Antibody Fv designs against the mannose-specific EIIA domain

The target is the PTS EIIA type-4 domain of the PTS system mannose-specific EIIAB component from Escherichia coli O157:H7.

Target sequence: TIAIVIGTHGWAAEQLLKTAEMLLGEQENVGWIDFVPGENAETLIEKYNAQLAKLDTTKGVLFLVDTWGGSPFNAASRIVVDKEHYEVIAGVNIPMLVETLMARDDDPSFDELVALAVETGRE

Starting Fv, numbered sequentially along each chain: VH: QVQLVESGGGVVQPGRSLRLSCAASGFTFSIRYMHWVRQAPGKGLEWVAVIDGKGSSTYSVDSVKGRFTISRDNSKNTLFLQMNSLRAEDTAVYYCAKNPGFGGGIFAMDVWGQGTTVTVSS VL: QSVLTQPPSVSAAPGQKVTISCSGSSSDLALLDFSWYQQLPGTAPKLLIYDDDKRPSGIPDRFSGSKSGTSTTLGITGLQTGDEADYYCGTADSTTPTLVFGGGTKLTVL

Predicted structure:
Amino acid sequence: TIAIVIGTHGWAAEQLLKTAEMLLGEQENVGWIDFVPGENAETLIEKYNAQLAKLDTTKGVLFLVDTWGGSPFNAASRIVVDKEHYEVIAGVNIPMLVETLMARDDDPSFDELVALAVETGRE
Amino acid sequence: QVQLVESGGGVVQPGRSLRLSCAASGFTFSIRYMHWVRQAPGKGLEWVAVIDGKGSSTYSVDSVKGRFTISRDNSKNTLFLQMNSLRAEDTAVYYCAKNPGFGGGIFAMDVWGQGTTVTVSS
Amino acid sequence: QSVLTQPPSVSAAPGQKVTISCSGSSSDLALLDFSWYQQLPGTAPKLLIYDDDKRPSGIPDRFSGSKSGTSTTLGITGLQTGDEADYYCGTADSTTPTLVFGGGTKLTVL
Repeated sequence: TIAIVIGTHGWAAEQLLKTAEMLLGEQENVGWIDFVPGENAETLIEKYNAQLAKLDTTKGVLFLVDTWGGSPFNAASRIVVDKEHYEVIAGVNIPMLVETLMARDDDPSFDELVALAVETGRE
Repeated sequence: QVQLVESGGGVVQPGRSLRLSCAASGFTFSIRYMHWVRQAPGKGLEWVAVIDGKGSSTYSVDSVKGRFTISRDNSKNTLFLQMNSLRAEDTAVYYCAKNPGFGGGIFAMDVWGQGTTVTVSS
Repeated sequence: QSVLTQPPSVSAAPGQKVTISCSGSSSDLALLDFSWYQQLPGTAPKLLIYDDDKRPSGIPDRFSGSKSGTSTTLGITGLQTGDEADYYCGTADSTTPTLVFGGGTKLTVL
């Protein structure tokens, strides 16, 4: 499956996943990080990379973050910049996460999953 | 030496189109966010658009959505702004600017070009 | 959409200190990093501060930045006549999404 990594300000990322799993059942190949006081882009990159080391990244990685232009977005952007089938999308919420996880189970191409996530995030 | 050079500005009538170019050198263009920023005569800076290194994600200010398209050709180290349906309020100096690629997030713009002037008048 | 408000002008004598404020209209700005730019007359802007308080290489430490909530401040000490310029703050508007600059502050060195 395409790997998904959730990044948010504060402690919301894990709770978003738990809520999606309440609706969909347990999800494999999903990671998350928190952005808490005292951290910066370098610590977030380290936390993202630690999550990626636990995941199967061979079909690509999609970062879902809360705030466009915030530190979780900026750190993910630096990771994806030189990697094929790596992308970051802002505006993560329960509908976006649920729709993306459901579509992932249909074995889409990376580009198809990105397009769906962008569409549902705007809604 | 990092250098950005804009071209393609000129005087055009409302409703017409122009295409701006920004030639980049001295850095790895294909992995940098690139911006267009404009400045109307006697006014402050207004951000116009940004594009990621791959060209897969673009964002623009609402006043130009549907009219302006930011794009890039990484094989030629060139950034573009296609400006359609031009209006008088689009009259400005247009700068291209690069993201530093370290720190500063998407929004830092460490090197700017000298600008190219677009004048829209009847 | 976020609005960044700066004073239209500030002035001080050579050798003095000045601060330039940049106040945001949206609470989302507390989550975002600010940049500061200097524009000397007739030139393109130049990055002074990124990530709220960091200086790019070549910017002297008499330029400083700070952030509190949705507001950011540029500090300049040891003013020189060459510091006379327009100064802009900038950050994201995460809801649109777009980038936004403040209206600019003209610094006069008397």

Every structure and outcome here is a computed prediction, with nothing measured in a lab.

1. Swap in heavy-chain Y59M/light-chain P97L and the binder is predicted to end up weaker than the starting design, which remains the template for further edits. Both new side chains still lie against target Trp68, but methionine gives up the tyrosine's hydrogen bond to it, and heavy-chain Tyr33 loses target Ser77. Removing an aromatic partner of Trp68 may be the cost, though the two edits cannot be separated.

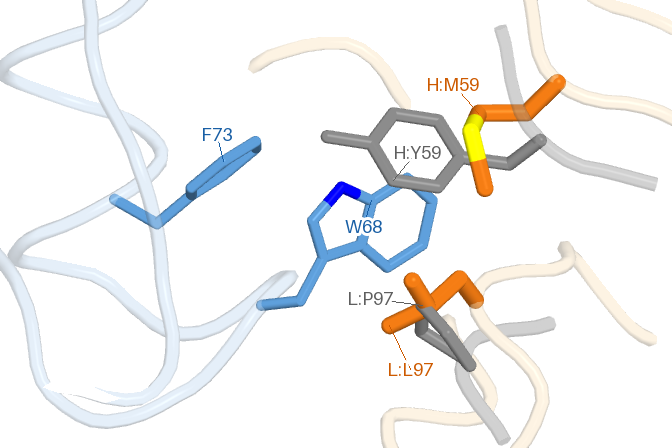
Heavy-chain Y59M/light-chain P97L beside target Trp68 and Phe73, with old side chains gray, new ones orange and target residues blue. The close-ups each come from a single predicted structure, whose polar contacts are dashed; some don't hold up in repeat predictions, and the text doesn't count them.

2. Light-chain D33P in the binder is expected to be on par with the template, which stays. The aspartate only grazes target Ser71 and Asn74, and proline is similarly peripheral near Gly69 and Asn74. Heavy-chain Tyr33 again loses target Ser77, this time without penalty, suggesting that contact is dispensable.

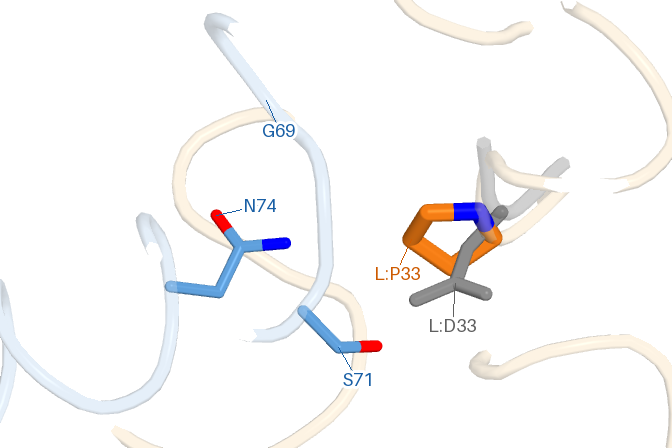
Light-chain D33P near target Gly69, Ser71 and Asn74.

3. In the heavy-chain I106V/light-chain S94G variant, predicted recognition of the target is intact, and the template is unchanged. The shorter valine keeps the backbone hydrogen bond to target Asn74 and rests against Asn74 and Arg78 instead of Phe73. Glycine drops the serine's contact with target Trp68, and heavy-chain Tyr59 loses its hydrogen bond there. New bonds from the CDR-H3 backbone to target Arg78 may compensate.

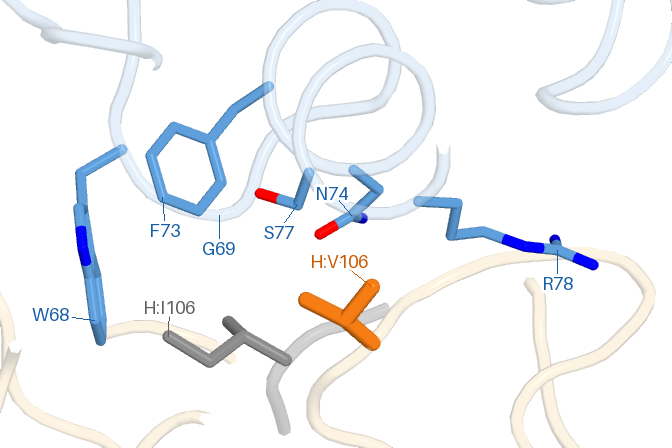
Heavy-chain I106V with target Phe73, Asn74, Arg78 and their neighbors.

4. Variant heavy-chain G101W/light-chain A92F is predicted to be strongly affinity-lowering and is dropped. In the template, heavy-chain Gly101 skims target Arg78 and light-chain Ala92 sits against target Trp68. The variant cannot be placed reliably on the target, so its contacts are unknown. Large rings replacing very small residues could crowd either site.

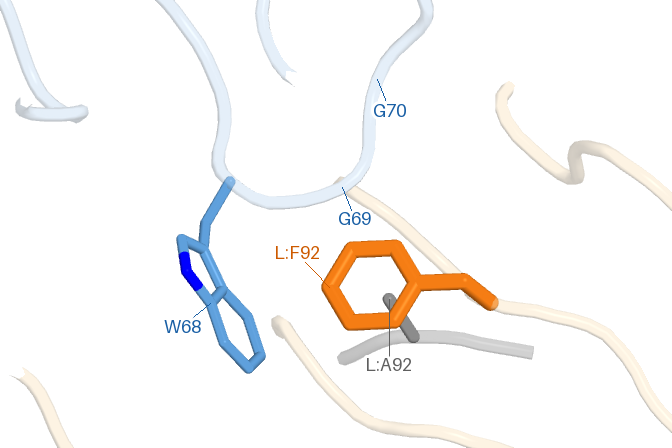
Light-chain A92F with target Trp68, Gly69 and Gly70.

5. Swap in heavy-chain I106L and the design is modelled as binding much like the template, which is retained. Leucine keeps the contact with target Phe73 and also touches Asn74 and Ser77, while the backbone hydrogen bond to Asn74 disappears. This helical patch seems to accept aliphatic side chains with different branching.

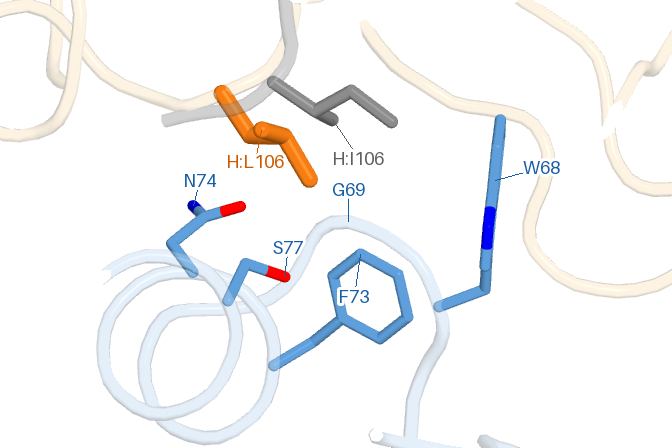
Heavy-chain I106L beside target Phe73, Asn74 and Ser77.

6. Light-chain L31Q/S94Y is expected to make a far poorer binder than the template and is discarded. Before the edits, light-chain Leu31 meets target His9 through packing and a backbone hydrogen bond, while light-chain Ser94 lies against target Trp68. No dependable binding arrangement emerges afterward. Lost hydrophobic contact at His9 or added bulk beside Trp68 could be responsible.

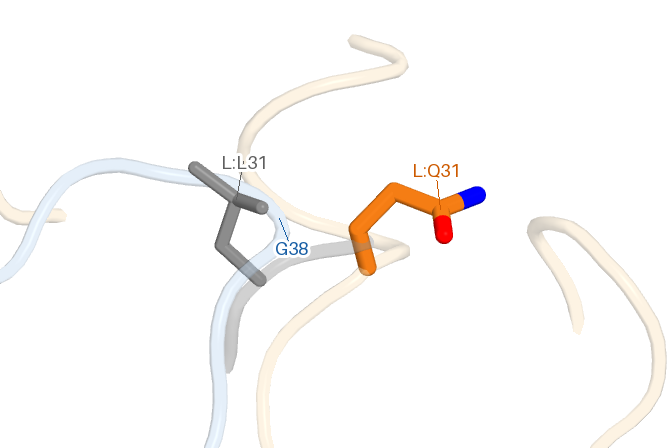
Light-chain L31Q near target Gly38, with the old binder overlaid on the new pose.

7. In the heavy-chain Y33W variant, predicted recognition is better, and this design becomes the template. The CDR-H1 tyrosine touches and hydrogen-bonds to target Ser77, whereas tryptophan only brushes Phe73 and Ser77. A broader ring might cover this helix better, but the contacts do not explain the gain.

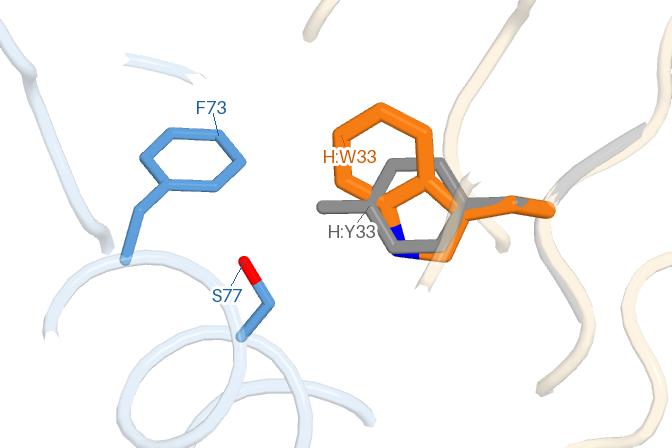
Heavy-chain Y33W beside target Phe73 and Ser77.

8. Variant heavy-chain Y59L/light-chain L32S is computed to be sharply affinity-lowering and is not kept. It removes both the tyrosine that touches and hydrogen-bonds to target Trp68 and the leucine covering target Gly69. The resulting complex is too uncertain to read. Weakening two supports of the same target loop is a plausible cause, with neither edit isolated.

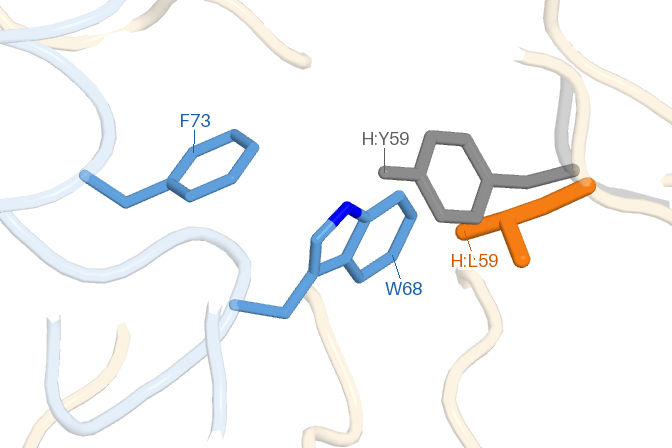
Heavy-chain Y59L with target Trp68 and Phe73.

9. Swap in light-chain L32Q and predicted binding ends up weaker, so leucine stays. Glutamine trades packing against target Gly69 for hydrogen bonds to the backbone of Trp68 and Gly70, and heavy-chain Phe107 comes away from target Trp68 and Gly69. A polar group must shed water to bond at an interface, and these particular bonds may not repay that cost.

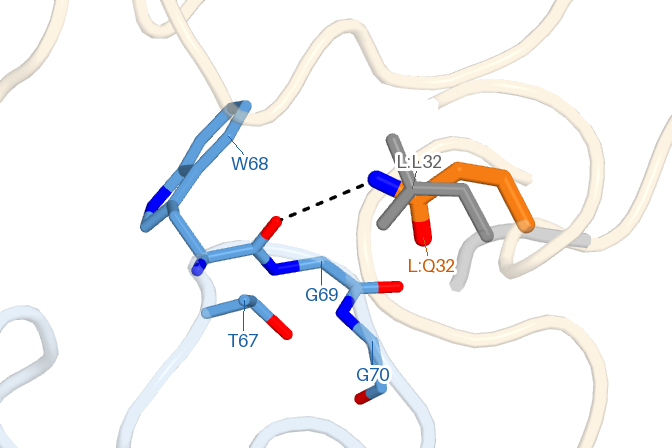
Light-chain L32Q at the target loop from Thr67 to Gly70.

10. Heavy-chain S56L in the binder is predicted to be on par with the template and is not adopted. The CDR-H2 serine's hydrogen bond to target Glu87 gives way to leucine packing against Glu87 and Val114, apparently an even exchange. Heavy-chain Tyr59 again loses its hydrogen bond to target Trp68 at no net cost.

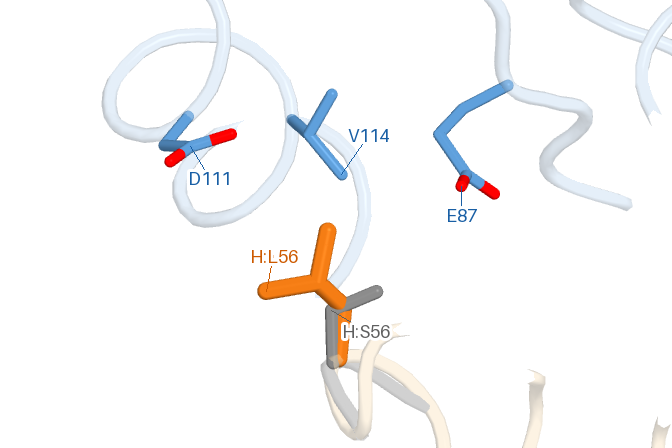
Heavy-chain S56L near target Glu87, Asp111 and Val114, with the old binder overlaid on the new pose.

11. In the heavy-chain I106Y variant, modelled recognition is poorer, and isoleucine remains. Tyrosine reaches beyond target Phe73 to Trp68, Gly69 and Asn74. Meanwhile heavy-chain Phe107 loses target Trp68 and Gly69, and heavy-chain Lys54 loses its salt bridge to target Glu87. Since leucine is tolerated here, the ring may be too large to fit without disturbing other parts of the interface.

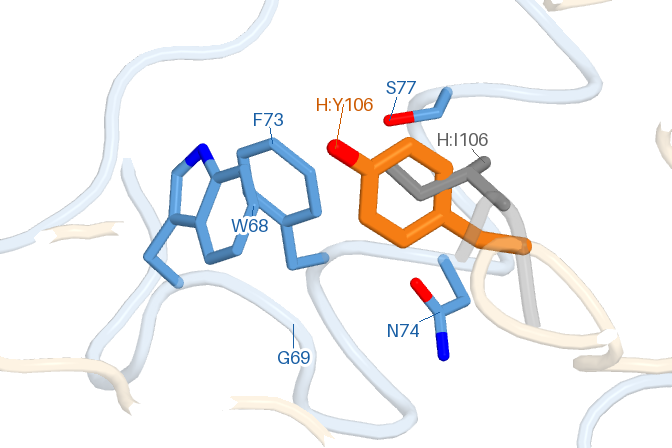
Heavy-chain I106Y among target Trp68, Gly69, Phe73 and Asn74.

12. Variant heavy-chain K54F/light-chain L32E is predicted to be affinity-preserving, leaving the template as it is. The lysine forms a salt bridge with target Glu87 and bonds to the backbone of Val80, Lys83 and Tyr86, whereas phenylalanine finds no lasting partner. Glutamate replaces the leucine's contact at target Gly69 with hydrogen bonds to His9 and Ser71. The binder shifts on the target, so the new polar network may offset the lost one, and neither edit can be assumed neutral alone.

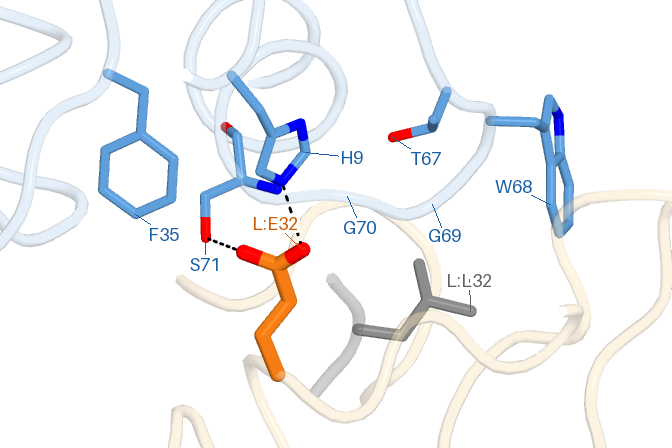
Light-chain L32E with target His9, Gly69, Gly70 and Ser71.

13. Swap in heavy-chain I106V alone and computed binding is about the same, so the template stands. Valine keeps the isoleucine's contact with target Phe73 and adds a backbone hydrogen bond to Asn74. Heavy-chain Phe107 loses target Trp68 and Gly69 here too, which makes that loss alone an unlikely explanation for designs 9 and 11.

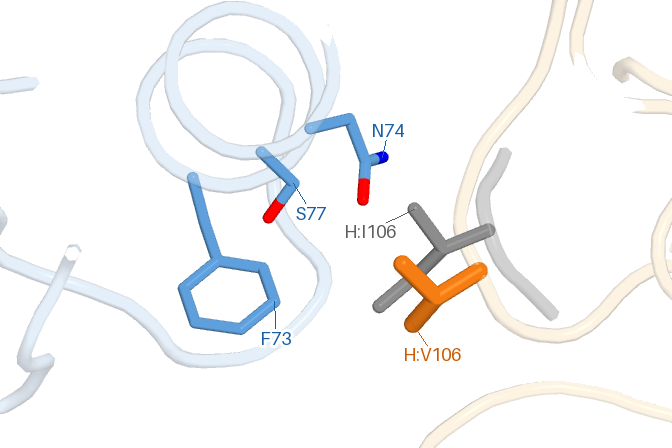
Heavy-chain I106V beside target Phe73, Asn74 and Ser77.

14. Light-chain P97Q is expected to give a better binder, and it joins heavy-chain Y33W in the template. Proline and glutamine both rest against target Trp68, so the contacts offer no clear reason. Releasing proline's backbone constraint may let CDR-L3 settle around the indole. Leucine here was tested only alongside another edit, so it neither confirms nor excludes that idea.

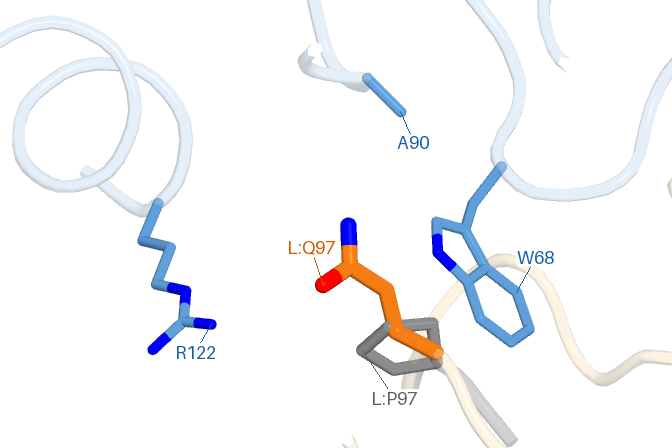
Light-chain P97Q with target Trp68, Ala90 and Arg122.

15. In the heavy-chain I31D/F107E variant, predicted recognition is better, and both edits enter the template. Heavy-chain position 31 moves its contact from target Val81 to Asp82, despite the like charges. Heavy-chain Phe107 by now only skims target Gly69, and its replacement only skims Asn74, while heavy-chain Ile106 regains a backbone hydrogen bond to that asparagine. Replacing underused hydrophobic groups may help, but the contacts give no firm explanation and neither edit can take the credit.

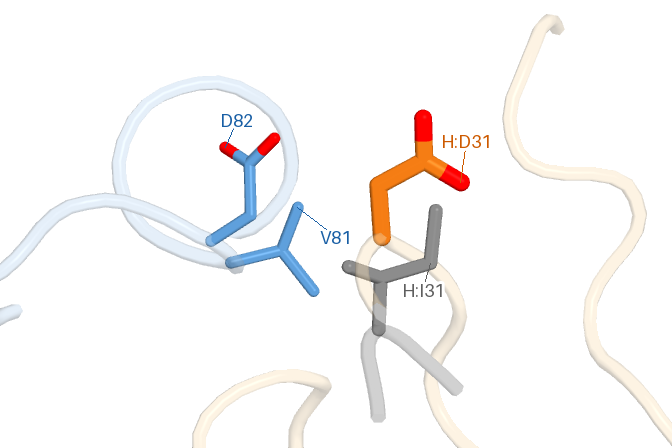
Heavy-chain I31D beside target Val81 and Asp82.

16. Variant light-chain S94G is modelled as affinity-preserving and is not carried forward. The serine in this template hydrogen-bonds to the backbone of target Trp68, while glycine makes only glancing contact with Thr67 and Trp68. Together with design 3, this suggests that the serine side chain contributes little.

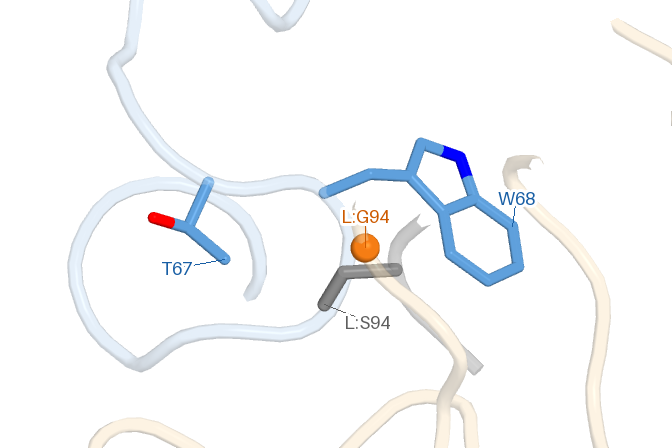
Light-chain S94G beside target Thr67 and Trp68.

17. Swap in heavy-chain S30R/D52Y and the binder is predicted to end up weaker, so neither edit is kept. Arginine, like the serine, stays marginal near target Val81. Tyrosine removes a like-charge approach to target Glu87, bonds to the backbone of Ser77 and Arg78, and presses against Ser77 and Val81. However, heavy-chain Trp33 shifts its packing from target Ser77 to Phe73, and heavy-chain Lys54 loses its bond to target Val80. The new ring may compete for an already occupied surface, although its effect is not isolated.

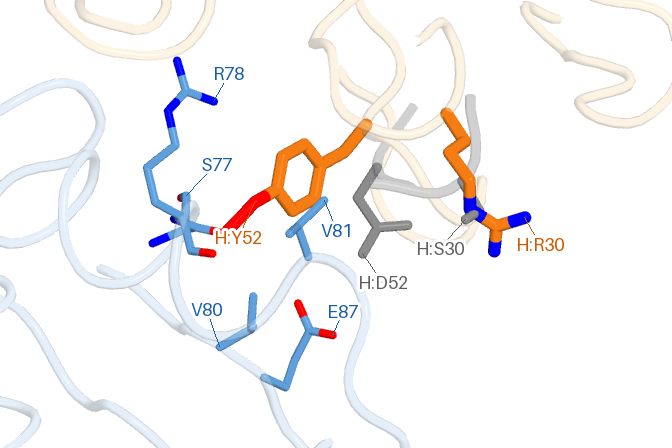
Heavy-chain S30R/D52Y near target Ser77, Arg78, Val81 and Glu87.

18. Heavy-chain Y59G is expected to make a poorer binder, and tyrosine stays. Glycine loses both the packing and the hydrogen bond with target Trp68. This single edit agrees with the losses in designs 1 and 8, which also replace the tyrosine. Because the hydrogen bond disappears harmlessly in designs 3 and 10, the aromatic ring is probably the more valuable part.

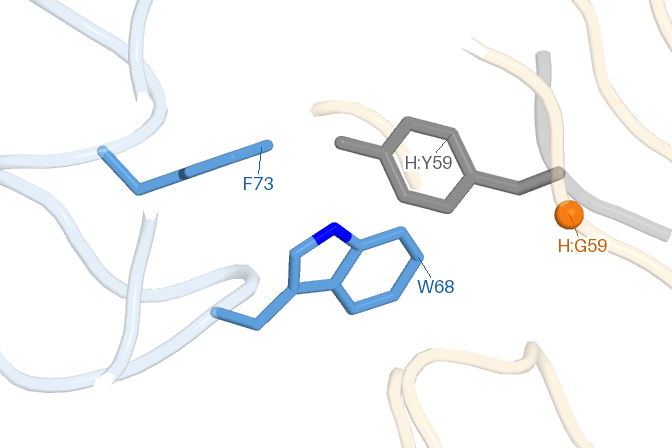
Heavy-chain Y59G with target Trp68 and Phe73.

The best design overall is design 15, which carries heavy-chain I31D/Y33W/F107E and light-chain P97Q and is predicted to bind far better than the starting Fv.

Final sequence: VH: QVQLVESGGGVVQPGRSLRLSCAASGFTFSDRWMHWVRQAPGKGLEWVAVIDGKGSSTYSVDSVKGRFTISRDNSKNTLFLQMNSLRAEDTAVYYCAKNPGFGGGIEAMDVWGQGTTVTVSS VL: QSVLTQPPSVSAAPGQKVTISCSGSSSDLALLDFSWYQQLPGTAPKLLIYDDDKRPSGIPDRFSGSKSGTSTTLGITGLQTGDEADYYCGTADSTTQTLVFGGGTKLTVL

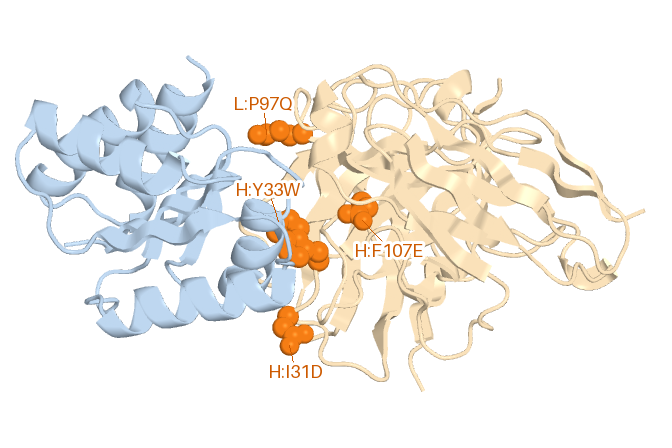
The whole final complex, with the target pale blue, the binder pale orange and the side chains that differ from the start as orange spheres.

The predictions favor a binder that surrounds target Trp68 with both chains. Heavy-chain position 59 does best as tyrosine, and light-chain Ala92, Gln97 and Leu99 also pack against the indole, with glutamine preferred to proline at 97. Light-chain position 94 can be serine or glycine. Heavy-chain position 106 wants a moderate aliphatic side chain against target Phe73, whether isoleucine, leucine or valine. Light-chain Leu31 and Leu32 cover target His9 and Gly69.

Along the target helix, the predictions favor tryptophan at heavy-chain position 33, which lies against target Ser77 and Val81 in the final complex. Heavy-chain Lys54, Ser56 and Ser57 supply polar partners for target Glu87, although leucine is tolerated at 56, and the lysine can go in a shifted pose that includes light-chain Glu32. Acidic residues at heavy-chain positions 31 and 107 are favored as a pair.

The predictions argue against removing heavy-chain Tyr59, placing tyrosine at heavy-chain 106 or placing glutamine at light-chain 32. Large rings at heavy-chain 52 or 101 and light-chain 92 or 94 are also suspect, though each appears only in a paired edit. Extra contacts alone are a poor guide on this surface, since several designs gain them at the edited residue while predicted binding falls.